# Mutating a nanobody against HicA

The target is the HicA protein from a Chloroflexota bacterium.

Target sequence: MSTLARRQKLYGKISNKRCKNVRFKDICALLEMYDWVLDRIARNSHYIYVHQDYEGIVNIPRPHDSPNVKLPYCRNALRAIQEVINDDE

Starting nanobody, numbered sequentially along the chain: QVQLQESGGGLVEAGGSLRLSCLGSGLTFGKRPAGWFRQAPGKEREFVASIAGNGRYTNYADSVKGRFTISRDNAKNTVYLQMSSLKPEDTAVYYCAGVDSDYNVVWGQGTQVTVSS

This is the structural model for those sequences.
Amino acid sequence: MSTLARRQKLYGKISNKRCKNVRFKDICALLEMYDWVLDRIARNSHYIYVHQDYEGIVNIPRPHDSPNVKLPYCRNALRAIQEVINDDE
Amino acid sequence: QVQLQESGGGLVEAGGSLRLSCLGSGLTFGKRPAGWFRQAPGKEREFVASIAGNGRYTNYADSVKGRFTISRDNAKNTVYLQMSSLKPEDTAVYYCAGVDSDYNVVWGQGTQVTVSS
């Protein structure tokens, strides 16, 4: 499977409104596939992503007790990815 | 996974310079942030500097800004800390930190830096 096909499949999985569980590693992989860079790991296991074409950050908190990220953080990451994509068009 | 090996520590006079190296292994080292922390006797380990996997984003503790420079050479799987204008309060064990394929922090064994007055 090509790199683009893997990205499209993962995006489709995470963006599906019926998806109630998003793994921490999956949202991180998706960001990286869209050329976001993990800048640092901040206090309380907050993973901070940046992109050269984006003025802010994307914060992905890693839960202690679950492999899954709370959905609002996933939605924020998807919104940020879309903002970068739309700027390139 | 990621294994880290520091080198370059030693004894140096105040005002002097040292370059620390951290050799990383594993397939993901160049895709992840890395950094340097230090621990003086009787004190907590403290952040010194960090660098993103692509080398474009760096962060420094206020106490070292302008004196220390973090860099990396991903072809060599190595992260560097260039230390200049060293002070006795910079005396510590310096630890390299990396991030493995599971996004966990991995630590090296440490290298001693001693700055004499």

Every structure and binding outcome here comes from computation rather than experiment.

## 1. P33L

The first mutant carries P33L in the binder's CDR1, where the proline rests against the target's L38. Following P33L, the binder is predicted to hold the target more tightly, and the mutant becomes the incumbent.

Leucine spans target residues L38, D39, R40 and I41, and its longer reach probably buries more of this strand. Elsewhere on the binder, N59 gains a hydrogen bond to the D39 backbone, while Y57 loses its bond to the Q52 backbone and V99 leaves I41.

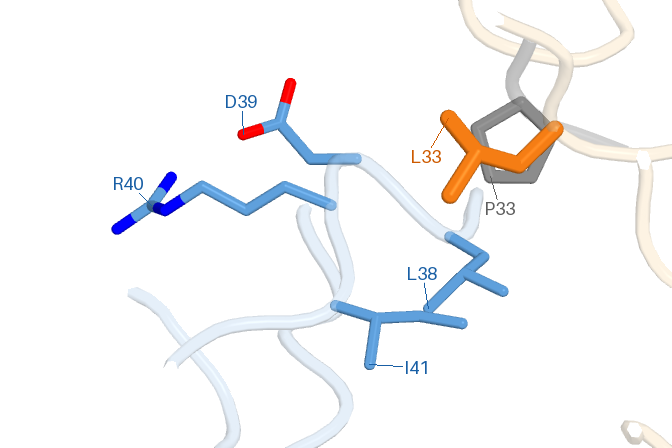
P33L beside target L38, D39, R40 and I41, with the old side chain gray, the new one orange and target residues blue. In every panel, a dashed line is a polar contact in that particular model; the text counts only contacts that most of the models share.

## 2. Y103W

Y103W changes a CDR3 tyrosine that nestles among target F24, K25, C28, E32 and Y47. It hydrogen-bonds to E32 and the A29 backbone, while its own backbone bonds to Y47 and R62. For this mutant, predicted affinity rises, so Y103W joins P33L in the incumbent.

Tryptophan trades the bond to A29 for close contact with that residue, adds a hydrogen bond to target Y49 and keeps the rest. The larger ring likely fills the space between helix and strands more completely.

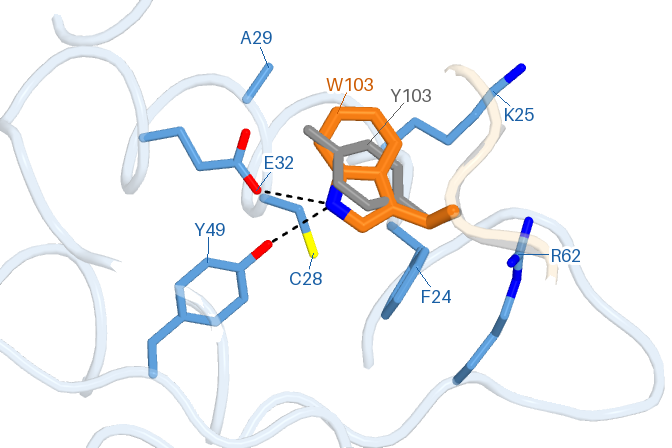
Y103W among target F24, K25, C28, A29, E32, Y49 and R62.

## 3. A52G

A52G removes the methyl group of a CDR2 alanine that grazes target V37 and L38. The calculation suggests poorer binding, and the incumbent stands.

Glycine only brushes L38, and binder N59 loses its bond to the target's D39 backbone. The methyl may fill a small gap or limit the loop's flexibility.

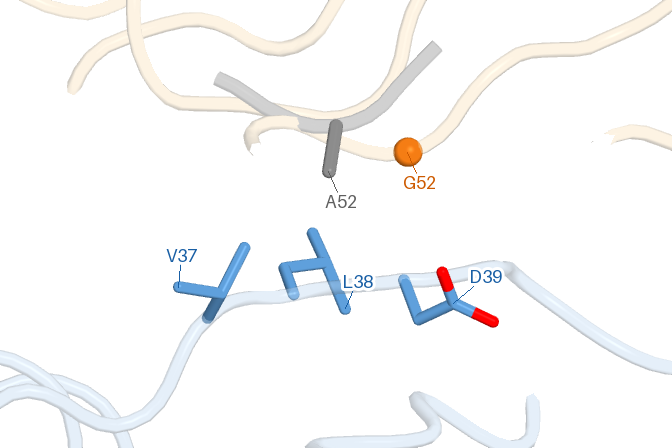
A52G near target V37, L38 and D39.

## 4. L33V

L33V shortens the binder leucine that lies along target L38 through I41. The binder is now expected to bind much less tightly, so leucine stays.

Valine touches L38, D39 and R40 and makes a backbone-to-backbone hydrogen bond with L38, but it falls short of I41. Binder N59 again loses its bond to the D39 backbone. Being hydrophobic is apparently not enough here, and length and shape seem to matter too.

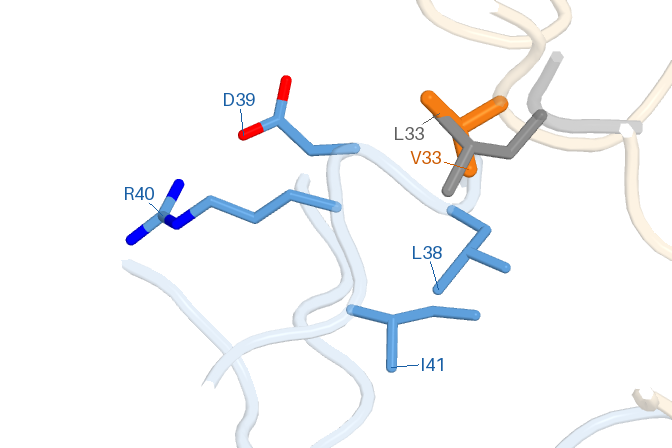
L33V beside target L38, D39, R40 and I41.

## 5. L33S

L33S puts a small polar residue in place of the same leucine, which covers target L38 through I41. Computed affinity falls steeply relative to the incumbent, which is retained.

Serine hydrogen-bonds to target E32 and the L38 backbone but lies against only L38. Binder R56 loses its bond to Q52, and binder Y57 leaves V37 and V50. The new bonds probably cannot repay the lost packing, since polar groups must give up water to form them.

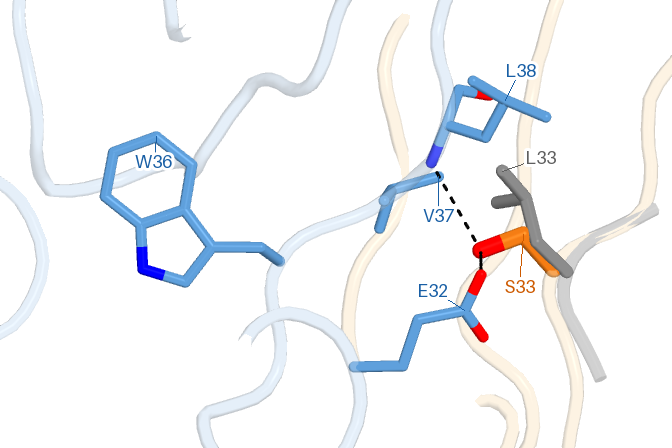
L33S with target E32, W36, V37 and L38, the old binder superimposed on the new pose.

## 6. S50W

S50W enlarges a CDR2 serine that makes only glancing contact with target D39. The modelling suggests better binding, and the incumbent now carries P33L, S50W and Y103W.

Tryptophan lies against target R40 and I41 and hydrogen-bonds to the I41 backbone. Binder N59 also comes to rest on R40, while binder L33 gives up D39. An indole plausibly suits this spot because it offers both a broad face to the side chains and an NH to the strand's backbone.

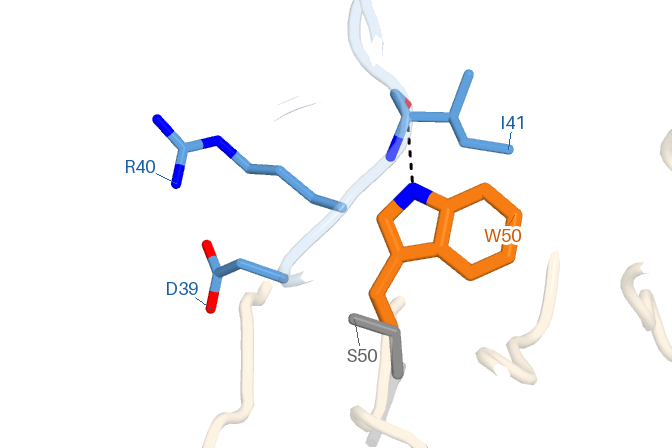
S50W beside target D39, R40 and I41.

## 7. G30S

G30S adds a side chain to a CDR1 glycine that has no persistent contact with the target. The mutant is predicted to bind about as tightly as the incumbent and is not carried forward.

Serine does not engage the target either, and the loop appears to accommodate it at little cost.

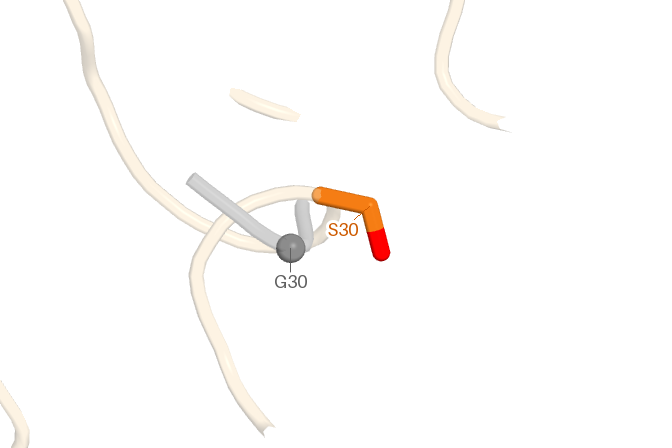
G30S, with no target residue near enough to draw.

## 8. L33G

L33G strips away the binder side chain that now touches target L38, R40 and I41. Modelled affinity drops sharply, and the incumbent keeps its leucine.

Glycine makes no lasting contact, and the losses spread. Binder W50 loses its bond to the I41 backbone, binder D102 its salt bridge to K25, and binder W103 its bond to E32. Leucine may therefore help seat the other two CDRs as well as its own.

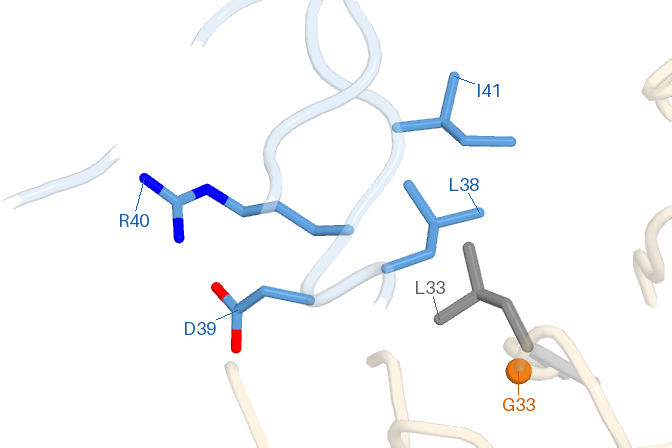
L33G beside target L38, D39, R40 and I41.

## 9. W50L

W50L replaces the binder tryptophan that covers target R40 and I41 and bonds to the I41 backbone. The prediction is for far poorer binding, so tryptophan remains.

The mutant yields no reliable docked structure from which to read contacts. Leucine lacks the flat ring and the hydrogen-bond donor, but so did the original serine, which did dock. Its branched shape may also fit badly, though that is conjecture.

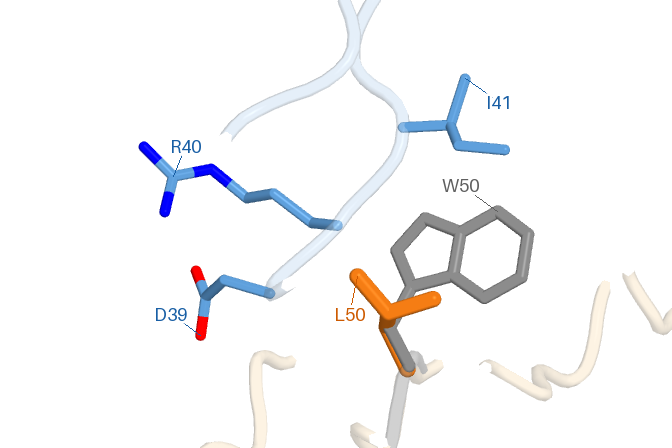
W50L overlaid on the earlier design's pose, with target D39, R40 and I41.

## 10. S101G

S101G trims a CDR3 serine that has no stable contact with the target. Following this mutation, predicted binding is about as tight as before, and the incumbent is unchanged.

Glycine also stays clear of the target. Although the binder's next residues, D102 and W103, are firmly engaged, this side chain seems to contribute little.

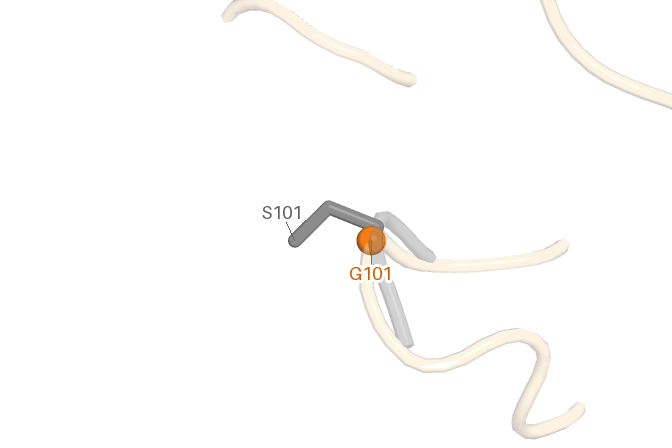
S101G, with no target residue within drawing range.

## 11. A52Y

A52Y places a large ring where the binder's alanine lightly meets target V37 and L38. Expected affinity falls a long way, and alanine is kept.

No trustworthy pose emerges, so the cause is uncertain. Tyrosine may simply be too large for the gap. Together with the glycine mutant, this suggests that a light contact can mark a space with room for a methyl and little more.

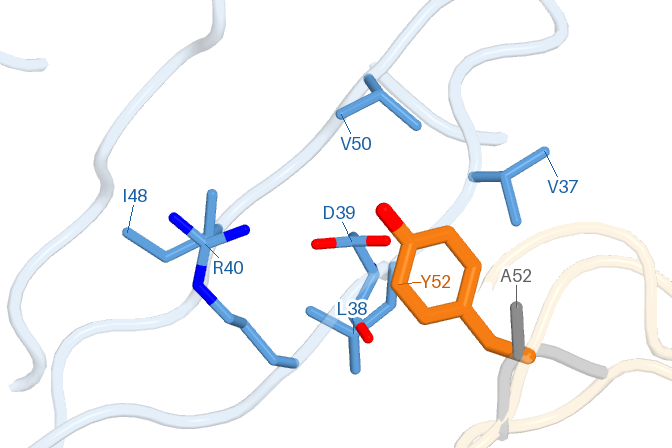
A52Y overlaid on the earlier design's pose, with target V37, L38, D39, R40, I48 and V50.

## 12. L33D

L33D introduces a negative charge at the binder leucine that contacts target L38, R40 and I41. The calculation points to much poorer binding, and the incumbent holds.

Aspartate sits near the target's E32, which is also negative. Binder W50 shifts to L38, losing R40 and its bond to the I41 backbone, while binder F47 touches R40 and binder N59 no longer lies against it. Charge repulsion and lost nonpolar contact probably both contribute to this rearrangement.

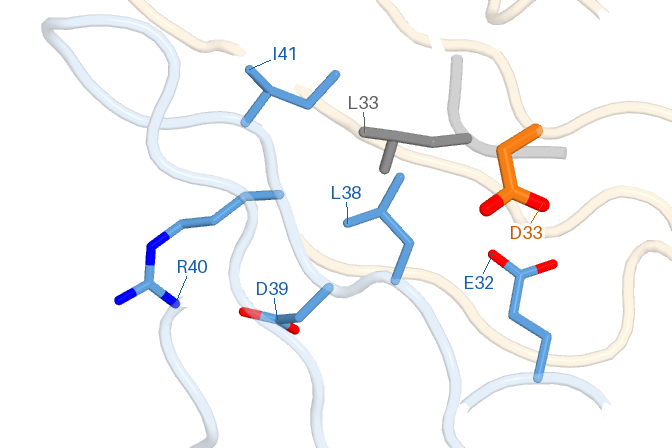
L33D with target E32, L38, D39, R40 and I41.

## 13. N59S

N59S shortens a CDR2 asparagine that hydrogen-bonds to the side chain and backbone of target D39 and leans on R40. The mutant is expected to bind roughly as tightly as the incumbent, which keeps N59.

Serine loses the bonds and only skims R40. The contacts alone do not explain the level result, though exposed hydrogen bonds often add little because water can replace them.

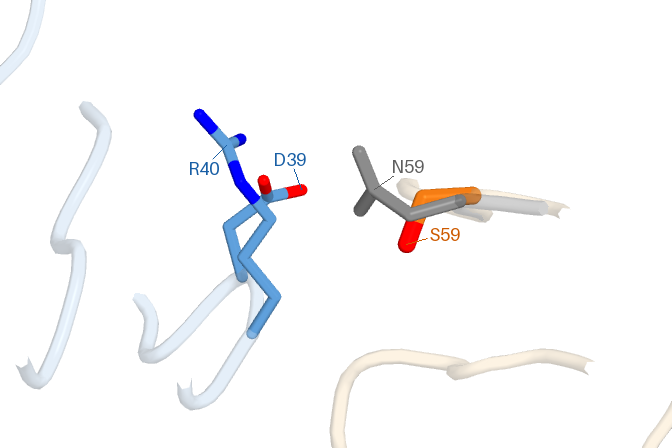
N59S beside target D39 and R40.

## 14. N54R

N54R swaps a CDR2 asparagine resting on target V37 for a long, positively charged residue. Predicted affinity falls markedly, and the mutation is dropped.

Arginine finds no consistent partner on the target. A compact, neutral residue may sit better beside the nonpolar V37, but that lost contact hardly accounts for so large a change.

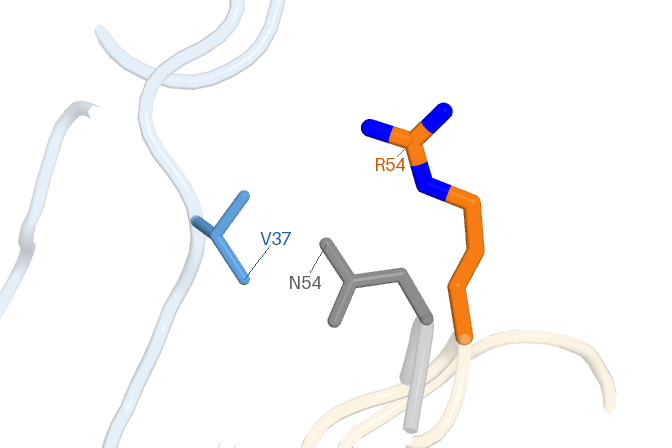
N54R near target V37.

## 15. W103V

W103V shrinks the binder tryptophan that sits among target F24, K25, C28, A29, E32 and Y47 and bonds to E32 and Y49. The modelling indicates far poorer binding, so the incumbent retains W103.

Valine preserves the backbone bonds to Y47 and R62 and still touches F24, K25, C28 and Y47, but loses A29, E32 and Y49. The order of tryptophan, tyrosine and valine suggests that this site rewards a large ring that can also hydrogen-bond.

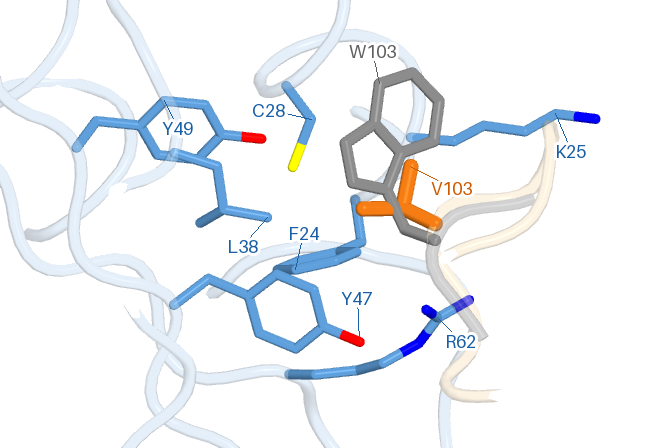
W103V among target F24, K25, C28, L38, Y47, Y49 and R62.

## 16. L33E

L33E substitutes glutamate for the binder leucine lying against target L38, R40 and I41. The mutant is predicted to bind far less tightly, and leucine stays.

The complex cannot be modelled with confidence. Glutamate has the length that aspartate lacks, but it likely shares the difficulty of placing a negative charge on a partly nonpolar patch near target E32.

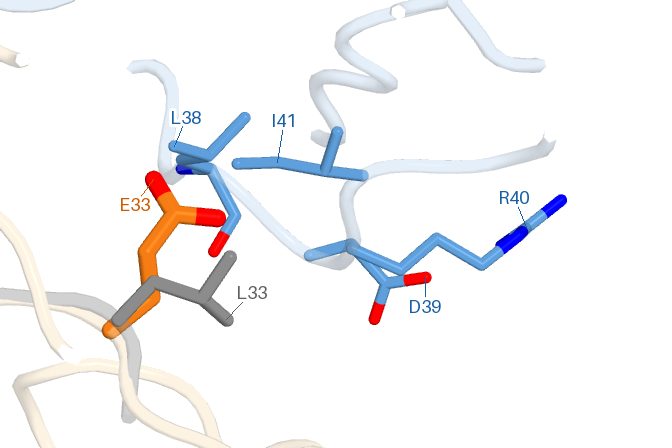
L33E overlaid on the earlier design's pose, with target L38, D39, R40 and I41.

## 17. Y57R

Y57R replaces a CDR2 tyrosine that lies across target V37 and V50. Computed affinity stays about level, and the incumbent keeps tyrosine.

Arginine retains V50, gives up V37, and settles against target D39, with which it forms a salt bridge. The new charge pair may roughly offset the lost aromatic contact.

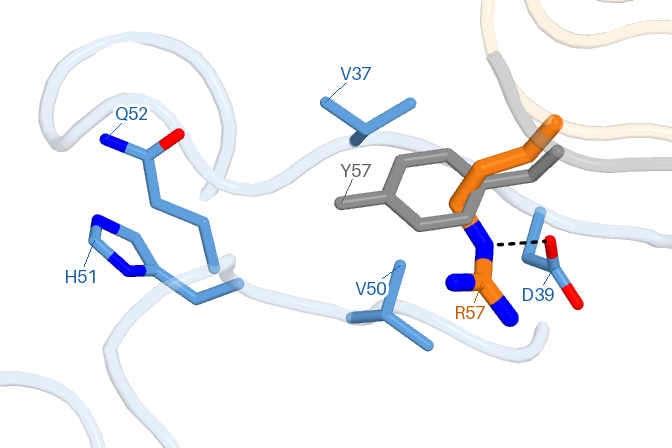
Y57R with target V37, D39, V50, H51 and Q52.

## 18. A52G

A52G returns, this time in a binder that carries W50, with the alanine still just in reach of target V37 and L38. The calculation suggests much poorer binding, and the incumbent stands.

Glycine again keeps only a faint contact with L38. The contacts do not explain why the penalty is greater this time. Perhaps the methyl helps steady the stretch of CDR2 that presents W50.

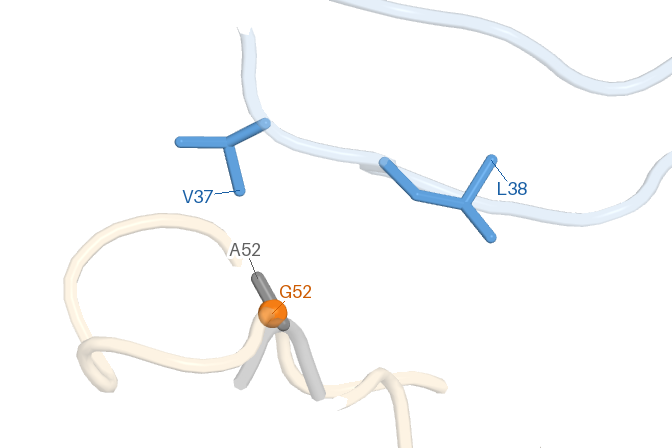
A52G near target V37 and L38.

## 19. D102I

D102I makes a CDR3 position nonpolar, replacing an aspartate that forms a salt bridge with target K25 and bonds through its backbone to target R62. The mutant is expected to bind less tightly, so aspartate is retained.

Isoleucine keeps the backbone bond but cannot pair with K25 and gains nothing in exchange. The lost salt bridge is the likely cause.

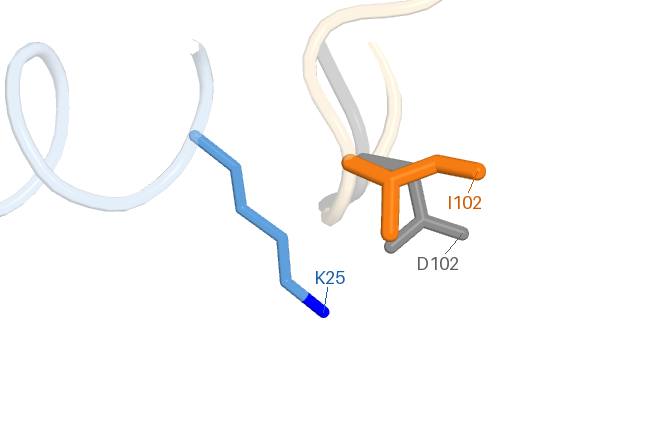
D102I beside target K25.

## The resulting design

The best design carries P33L, S50W and Y103W. It is predicted to bind far better than the starting nanobody, with a confidently modelled interface.

Final sequence: QVQLQESGGGLVEAGGSLRLSCLGSGLTFGKRLAGWFRQAPGKEREFVAWIAGNGRYTNYADSVKGRFTISRDNAKNTVYLQMSSLKPEDTAVYYCAGVDSDWNVVWGQGTQVTVSS

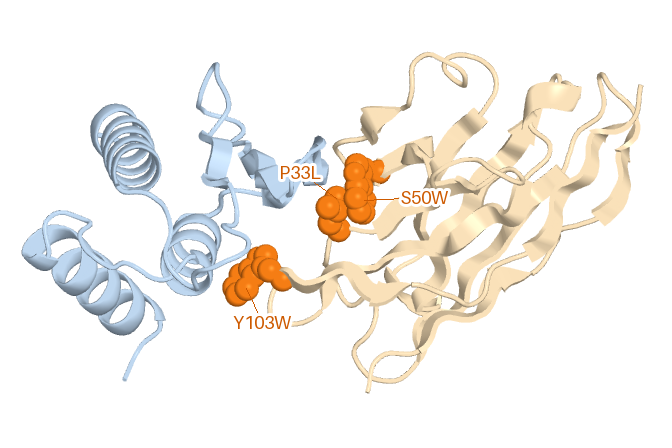
The whole final complex, with the target pale blue, the binder pale orange and the side chains that differ from the start as orange spheres.

## What HicA wants from a binder

The predictions favor a binder that covers two neighbouring patches. At the site formed by target F24, K25, C28, A29, E32, Y47 and Y49, they favor a large aromatic with a hydrogen-bond donor at binder position 103, tryptophan above tyrosine. Backbone bonds to target Y47 and R62 accompany it, binder N104 also bonds to R62, and an aspartate at binder position 102 pairs with target K25.

Along the target strand from L38 to I41, they favor leucine at binder position 33, nonpolar and long enough to reach I41, and tryptophan at position 50, covering R40 and bonding to the I41 backbone. Near target V37, alanine at binder position 52 and asparagine at 54 are preferred to the alternatives tried. There is more freedom at binder positions 30, 57, 59 and 101, where the substitutions tested leave predicted binding about level.

The changes to avoid, by these predictions, are small, polar or acidic residues at binder position 33, leucine at 50, glycine or a bulky ring at 52, arginine at 54, loss of the negative charge at 102, and a small aliphatic side chain at 103.